# Shaping a nanobody for an SsgA family regulator

Target sequence: MPTIVTTEMNLKLVLTAERSVTVLALFDYAAHEPFSVRATFRTSEGDVNWVFARDLLAEGLRKPVGDGDIAVWPSKNASGDIFCLSLSSPSGQALMEAPREQIEEFLMRTYTVVPAGSESGMIDIDGLIDRLLSDGGPATL

Starting nanobody sequence: QVQLVESGGALVQPGGSLRLSCAASGFASDSGLARWYRQAPGKEREWVAGMTDEQSLTSYEDSVKGRFTISRDDARNTVYLQMNSLKPEDTAVYYCNVITPELYWGQGTQVTVSS

The target is an SsgA family sporulation and cell division regulator from Actinomycetota. The site lies mostly on its strands and neighbouring loops. At the start, binder Leu33 (CDR1) and Thr52 (CDR2) rest against target Pro64 and Trp73, while binder Ser59 (CDR2) hydrogen-bonds to the backbone of that proline. In CDR3, Ile99 meets target Trp73 and Ser86, and Pro101 covers target Val14, Leu15, Thr16 and Leu95.

All structures and binding outcomes here are computed predictions, and none comes from an experiment. Residues are numbered sequentially along each chain, not by an antibody scheme. Each step makes changes to the binder, beginning from the best design so far, called the template, and is compared with it.

## The CDR3 backbone and the CDR2 flank

Step 1. Glu102 in CDR3 only grazes target Gln93. What does Glu102Gly do?

Result: The predicted effect is positive, and this design becomes the template. The backbone of Gly102 hydrogen-bonds to target Gln93, and binder Leu57 gains contact with target Pro74. Glycine allows backbone angles that other residues resist, which may let the loop turn toward its partner.

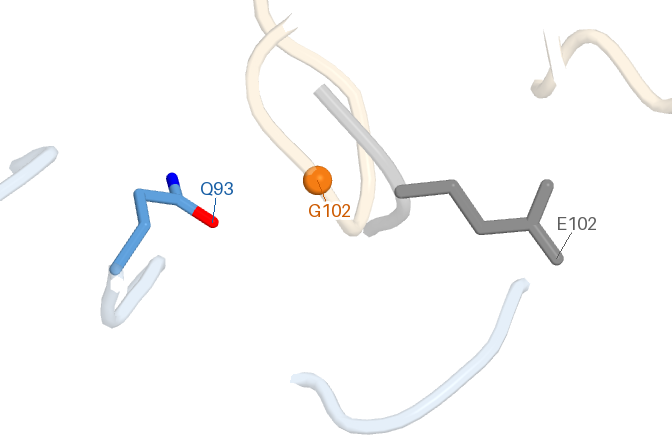
Glu102Gly beside target Gln93, with the old side chain in gray, the new residue in orange and the target in blue. The close-ups each come from a single predicted structure, whose polar contacts are dashed; the text follows the consensus of the predictions, so the two can differ.

Step 2. How does Thr58Ile fare, at a CDR2 position in light contact with target Lys63 and Pro64?

Result: The predicted effect is strongly negative, and the template stays. The variant cannot be placed reliably on the target. Isoleucine keeps threonine's branching but is larger and lacks the hydroxyl, so size or polarity may matter here.

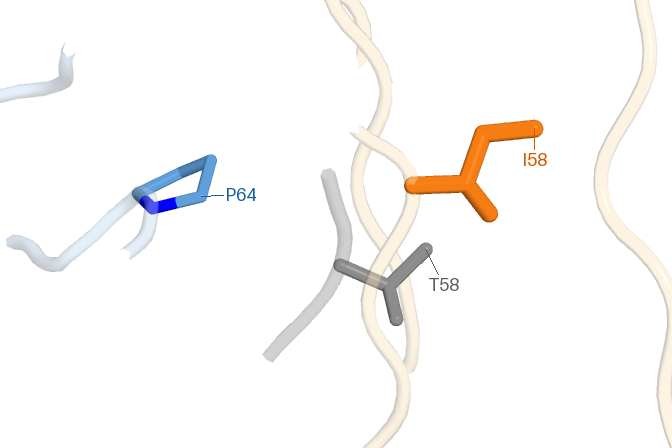
Thr58Ile near target Pro64.

Step 3. Leu57 in CDR2 lies against target Pro74, and Leu103 in CDR3 against target Gln93. What follows from Leu57Tyr with Leu103Met?

Result: Together they have a positive predicted effect, and both enter the template. Tyr57 contacts target Arg62, Pro64 and Pro74 and hydrogen-bonds to target Arg100. Met103 only brushes target Ser86, Ser88 and Gln93, while binder Pro101 regains contact with target Leu15. Aromatic rings sit well against proline, making tyrosine the likelier contributor, but neither change is tested alone.

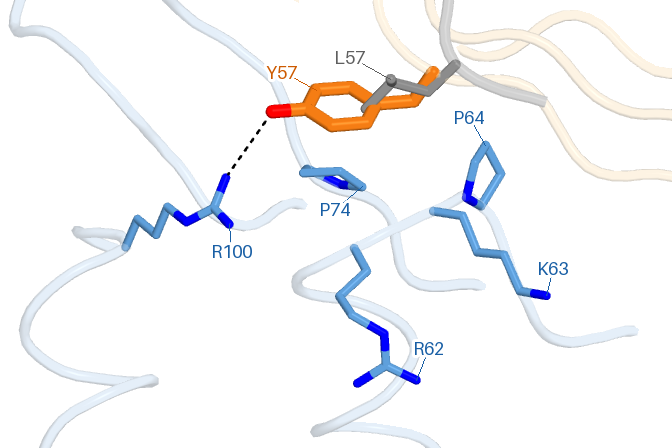
Leu57Tyr among target Arg62, Lys63, Pro64, Pro74 and Arg100.

Step 4. Binder Tyr57 now reaches target Arg62, Pro64, Pro74 and Arg100. What happens with Tyr57His?

Result: This change has a large negative predicted effect and is dropped. No dependable binding arrangement emerges. Histidine's smaller, more polar ring probably cannot span the same surface.

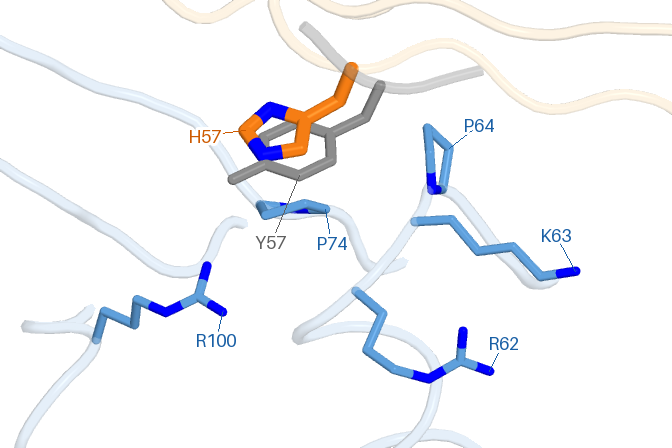
Tyr57His with target Arg62, Lys63, Pro64, Pro74 and Arg100.

## Around target Trp73 and Ser75

Step 5. Binder Leu33 sits against target Pro64 and Trp73, while Glu54 in CDR2 skims target Ser75. What comes of Leu33Val with Glu54Asp?

Result: The predicted effect is sharply negative, leaving the binder's position uncertain, and neither change is kept. Both shorten a side chain while preserving its character, so lost reach is a possible cause, though this step cannot say at which position.

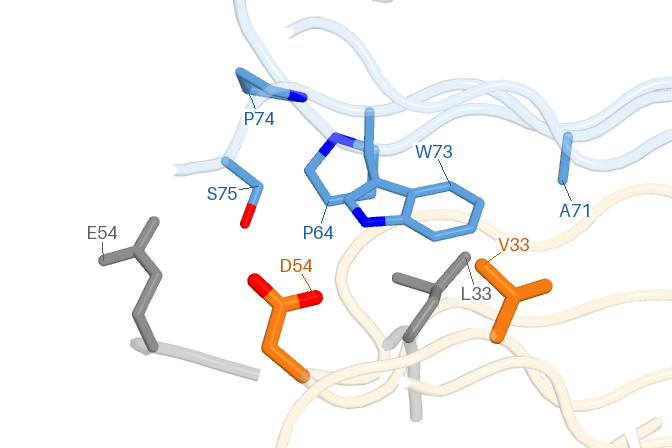
Leu33Val and Glu54Asp with target Pro64, Ala71, Trp73, Pro74 and Ser75.

Step 6. What does Glu54Asp do alone, given the glutamate's slight contact with target Ser75?

Result: The prediction is again strongly negative, with no reliable placement, and Glu54 stays. This change could account for step 5, so Leu33Val cannot be judged. The slight contact does not explain so large a loss.

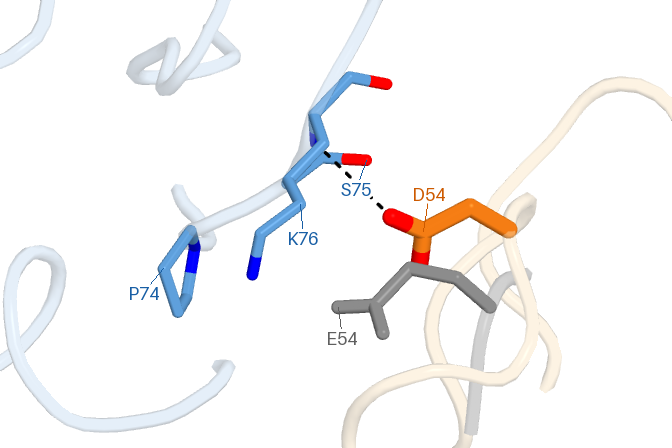
Glu54Asp beside target Pro74, Ser75 and Lys76.

## CDR1 and the neighbouring loops

Step 7. Ser29 in CDR1 lies just within reach of target Leu95 and Glu97. How does the design respond to Ser29Asn?

Result: A strongly negative effect is predicted, and the change is discarded. The complex is too uncertain to show contacts. A short polar amide may be a poor partner for the target's leucine.

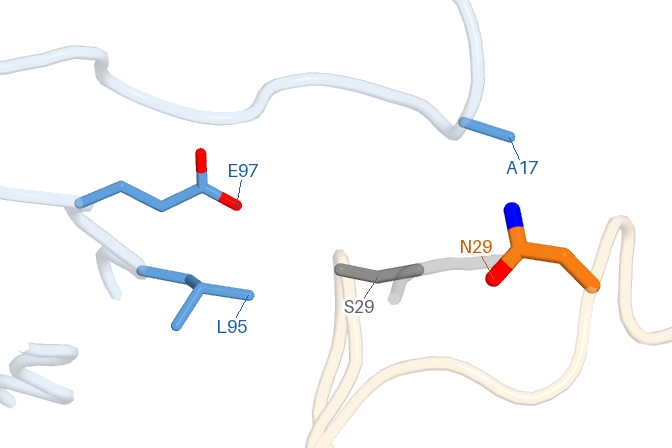
Ser29Asn, overlaid on the template's pose, near target Ala17, Leu95 and Glu97.

Step 8. Binder Ser29 grazes target Leu95 and Glu97, as binder Thr58 does target Lys63 and Pro64. What about Ser29Phe with Thr58Asp?

Result: The pair's predicted effect is heavily negative, no trustworthy complex forms, and the template stands. Replacing Thr58 is also costly in step 2, which casts suspicion on the aspartate, but the phenylalanine's share is unknown.

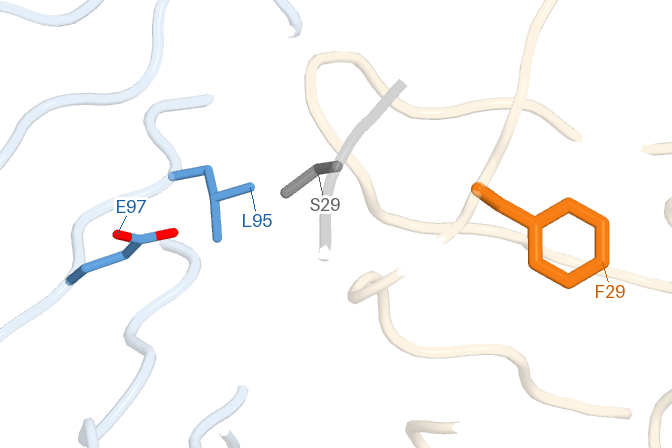
Ser29Phe, overlaid on the template's pose, beside target Leu95 and Glu97.

Step 9. Asp30 in CDR1 and Gly102 in CDR3 make backbone hydrogen bonds to target Ser75 and Gln93, respectively. What do Asp30Leu and Gly102Ala do together?

Result: Their predicted effect is strongly negative, with the binder's placement unresolved, and both are dropped. Side chains influence backbone shape, so either change could pull a backbone bond out of line.

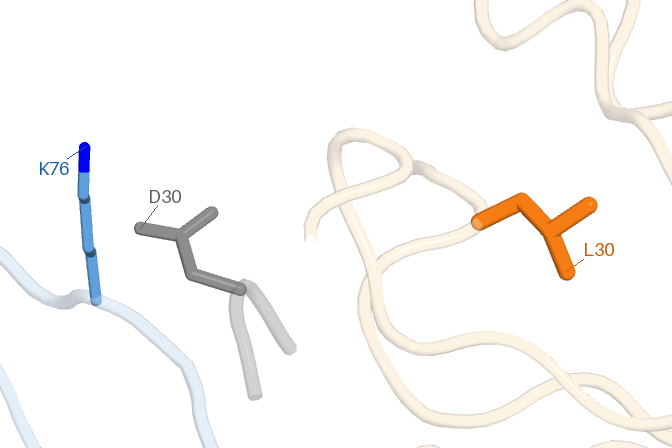
Asp30Leu, overlaid on the template's pose, near target Lys76.

Step 10. Binder Leu33 contacts target Pro64 and Trp73, and binder Tyr57 spans target Arg62, Pro64, Pro74 and Arg100. How does Leu33Trp with Tyr57Val turn out?

Result: The predicted effect is large and negative, and neither is retained. There is no reliable structure to inspect. Tryptophan may crowd the space beside target Trp73, valine may fall short of the prolines, or both.

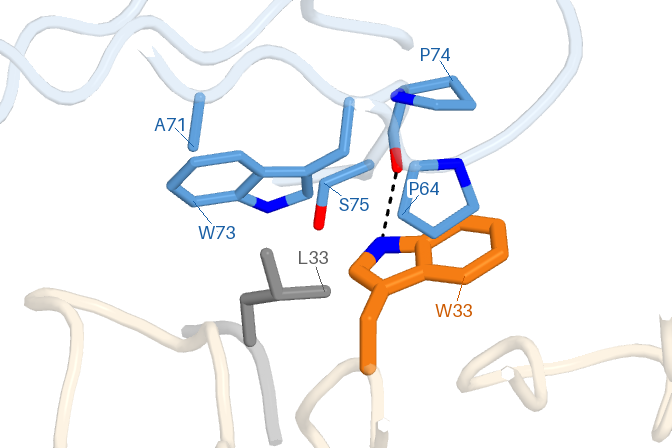
Leu33Trp with target Pro64, Ala71, Trp73, Pro74 and Ser75.

Step 11. Binder Ser59 nestles against target Lys63 and Pro64 and hydrogen-bonds to the proline's backbone. What is the effect of Ser59Arg?

Result: It is predicted to be strongly negative, with no settled arrangement, so serine stays. Arginine probably forfeits the short hydrogen bond while bringing bulk and positive charge beside target Lys63.

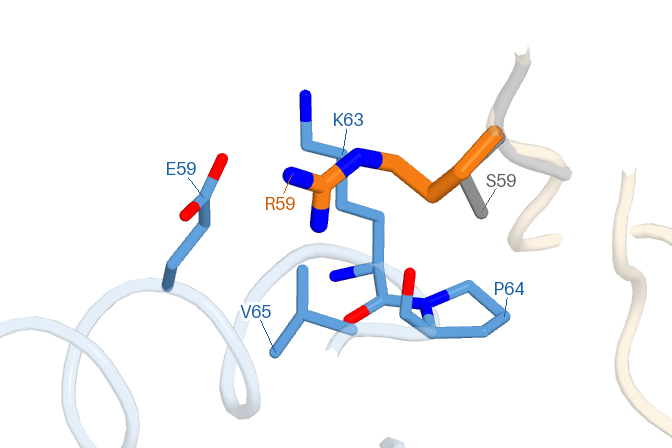
Ser59Arg, overlaid on the template's pose, with target Glu59, Lys63, Pro64 and Val65.

Step 12. In CDR1, Ala28 rests on target Ala17, and Ser29 brushes target Leu95 and Glu97. What happens with Ala28Thr and Ser29Tyr?

Result: A positive effect is predicted, and both join the template. Tyr29 lies against target Val14, Ala17 and Leu95 and hydrogen-bonds to target Glu97, while Thr28 keeps only faint contact with target Ala17. Binder Ser31 trades its hydrogen bond with target Glu97 for one with the backbone of target Lys76. Tyrosine seems suited to a nonpolar patch with an acidic edge, although its contribution is not isolated from the threonine's.

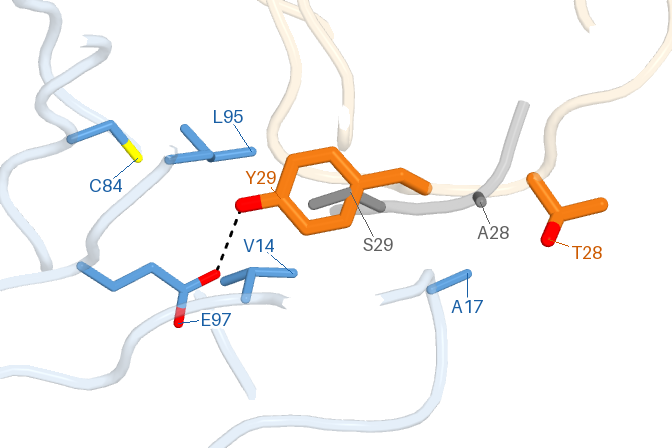
Ser29Tyr and Ala28Thr with target Val14, Ala17, Cys84, Leu95 and Glu97.

Step 13. Binder Tyr29 covers that patch and bonds to target Glu97, while Met103 in CDR3 skims target Ser86, Ser88 and Gln93. What follows from Tyr29Phe with Met103Asn?

Result: The predicted effect is steeply negative, the binder cannot be positioned with confidence, and the template is unchanged. Phenylalanine lacks the hydroxyl that bonds to the glutamate, a plausible cost, but the polar asparagine could also unsettle CDR3.

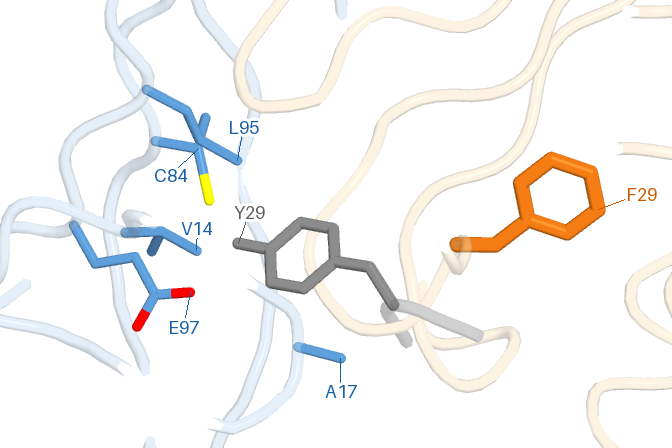
Tyr29Phe with target Val14, Ala17, Cys84, Leu95 and Glu97.

## In and beside the CDR1 and CDR2 contacts

Step 14. Binder Glu54 makes slight contact with target Ser75 and Lys76, and binder Thr58 with target Lys63 and Pro64. How do Glu54Asp and Thr58Ile behave together on this template?

Result: The predicted effect is strongly negative, as it is for each alone, and both are rejected. Asp54 has no lasting target contact, and Ile58 only grazes target Pro64. Binder Tyr29 loses its contact with target Val14, and binder Thr52 its contact with target Pro64. These peripheral positions may therefore influence how the whole binder sits.

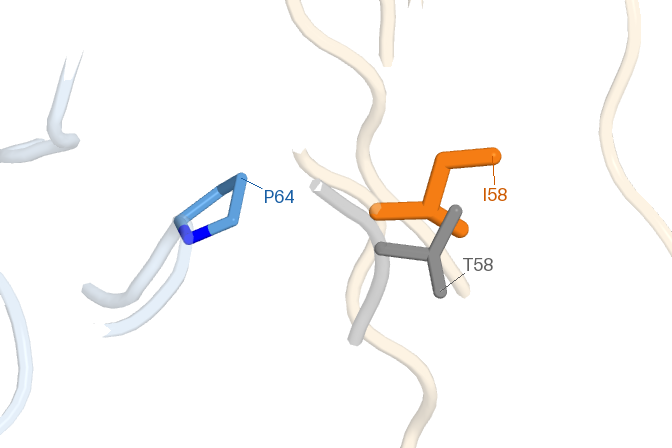
Thr58Ile beside target Pro64.

Step 15. Gly32 in CDR1 lightly touches target Trp73. What does Gly32Ser do?

Result: The predicted effect is about neutral, and the template keeps glycine. Ser32 touches the tryptophan just as lightly. Binder Ser31 gains a hydrogen bond to target Ser75, while binder Pro101 loses contact with target Leu15, shifts that may offset each other.

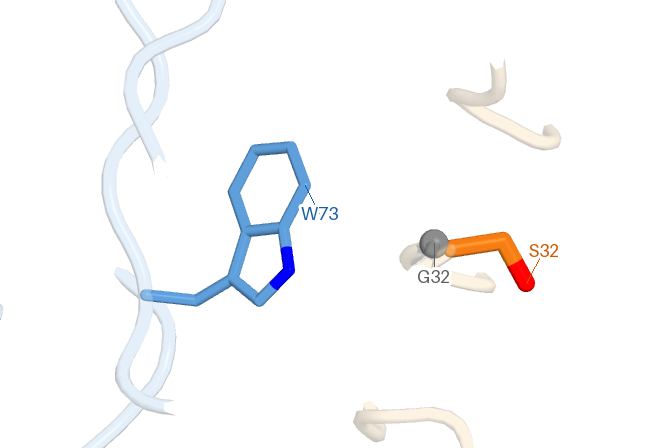
Gly32Ser next to target Trp73.

Step 16. Binder Gly32 borders target Trp73, and binder Tyr57 now has firm contact only with target Pro74. What comes of Gly32Asp with Tyr57Asn?

Result: A large negative effect is predicted, without a dependable complex, and neither change is kept. Aspartate may put charge in a cramped spot beside the tryptophan, and asparagine removes the ring that covers the proline. Either could be responsible.

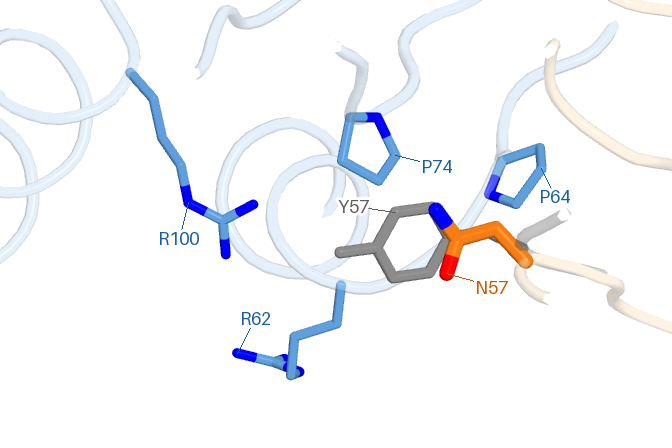
Tyr57Asn, overlaid on the template's pose, with target Arg62, Pro64, Pro74 and Arg100.

Step 17. Asp53 in CDR2 has no consistent contact with the target. How does Asp53Tyr fare?

Result: Its predicted effect is strongly negative, placement becomes unreliable, and aspartate stays. Target contacts do not explain this. The aspartate may help shape the CDR2 turn.

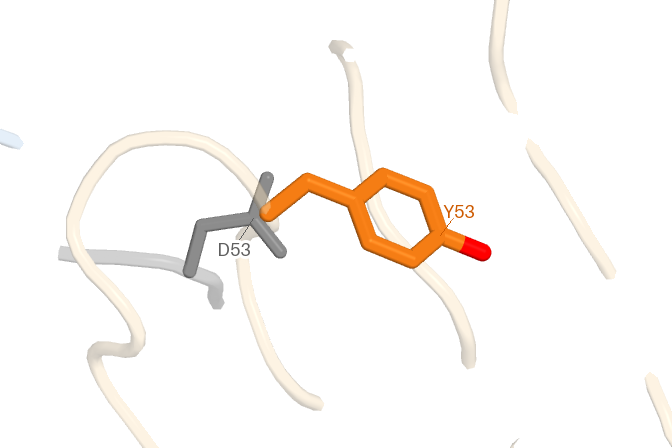
Asp53Tyr, with no target residue close enough to draw.

Step 18. Ala34 in CDR1 also lacks a regular partner on the target. What happens with Ala34Met?

Result: The predicted effect is essentially neutral, and the template keeps alanine. Met34 makes no steady contact either, probably because this position faces away from the interface.

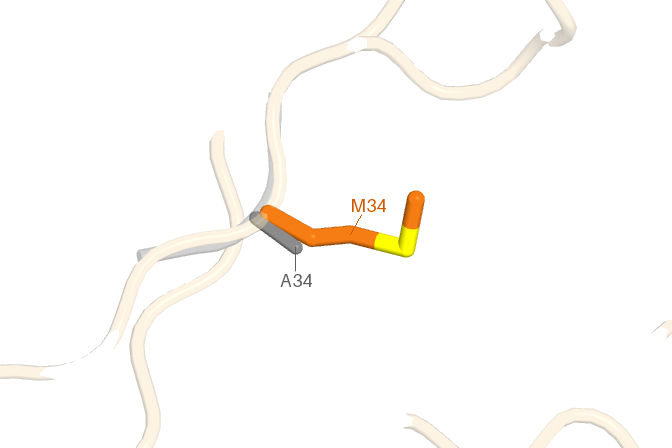
Ala34Met, with no target residue near enough to show.

## The whole interface

The best design is the template from step 12, carrying Ala28Thr, Ser29Tyr, Leu57Tyr, Glu102Gly and Leu103Met. Its predicted binding is far better than that of the start, and its modelled interface is moderately confident.

Final sequence: QVQLVESGGALVQPGGSLRLSCAASGFTYDSGLARWYRQAPGKEREWVAGMTDEQSYTSYEDSVKGRFTISRDDARNTVYLQMNSLKPEDTAVYYCNVITPGMYWGQGTQVTVSS

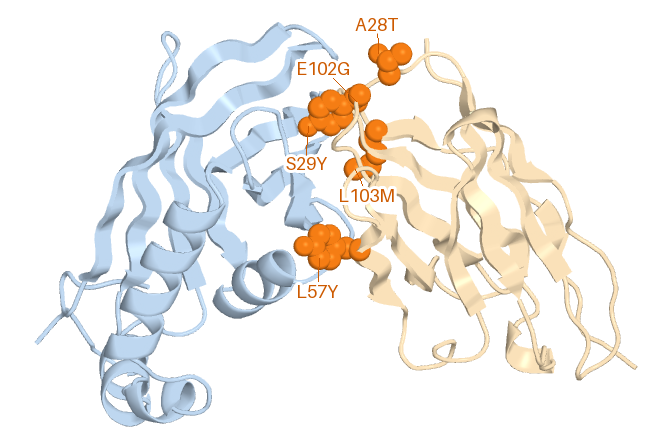
The final complex, with the target in pale blue, the binder in pale orange and side chains that differ from the start as orange spheres.

At the centre of the site, the predictions favor modest, largely nonpolar side chains around target Trp73: binder Leu33 and Thr52, which also meet target Pro64, and binder Ile99. Binder Pro101 covers the patch around target Val14 and Leu95. Polar contacts surround this core, including hydrogen bonds from binder Ser31 to target Trp73 and Lys76, and from the binder's framework Tyr37 to target Asp67.

On the flanks, the favored designs carry tyrosines, though each arrives alongside another change. Binder Tyr29 offers a ring to target Val14, Ala17 and Leu95 and a hydroxyl to target Glu97. Binder Tyr57 covers target Pro74, and histidine is a poor substitute. Small residues are favored where hydrogen bonds involve a backbone: binder Ser59 at target Pro64 and binder Gly102 at target Gln93.

The predictions argue against arginine at binder position 59, beside target Lys63, and against asparagine at binder position 29. They also favor keeping binder Asp53, Glu54 and Thr58. These CDR2 residues touch the target little or not at all, yet even a change as conservative as Glu54Asp carries a large predicted cost.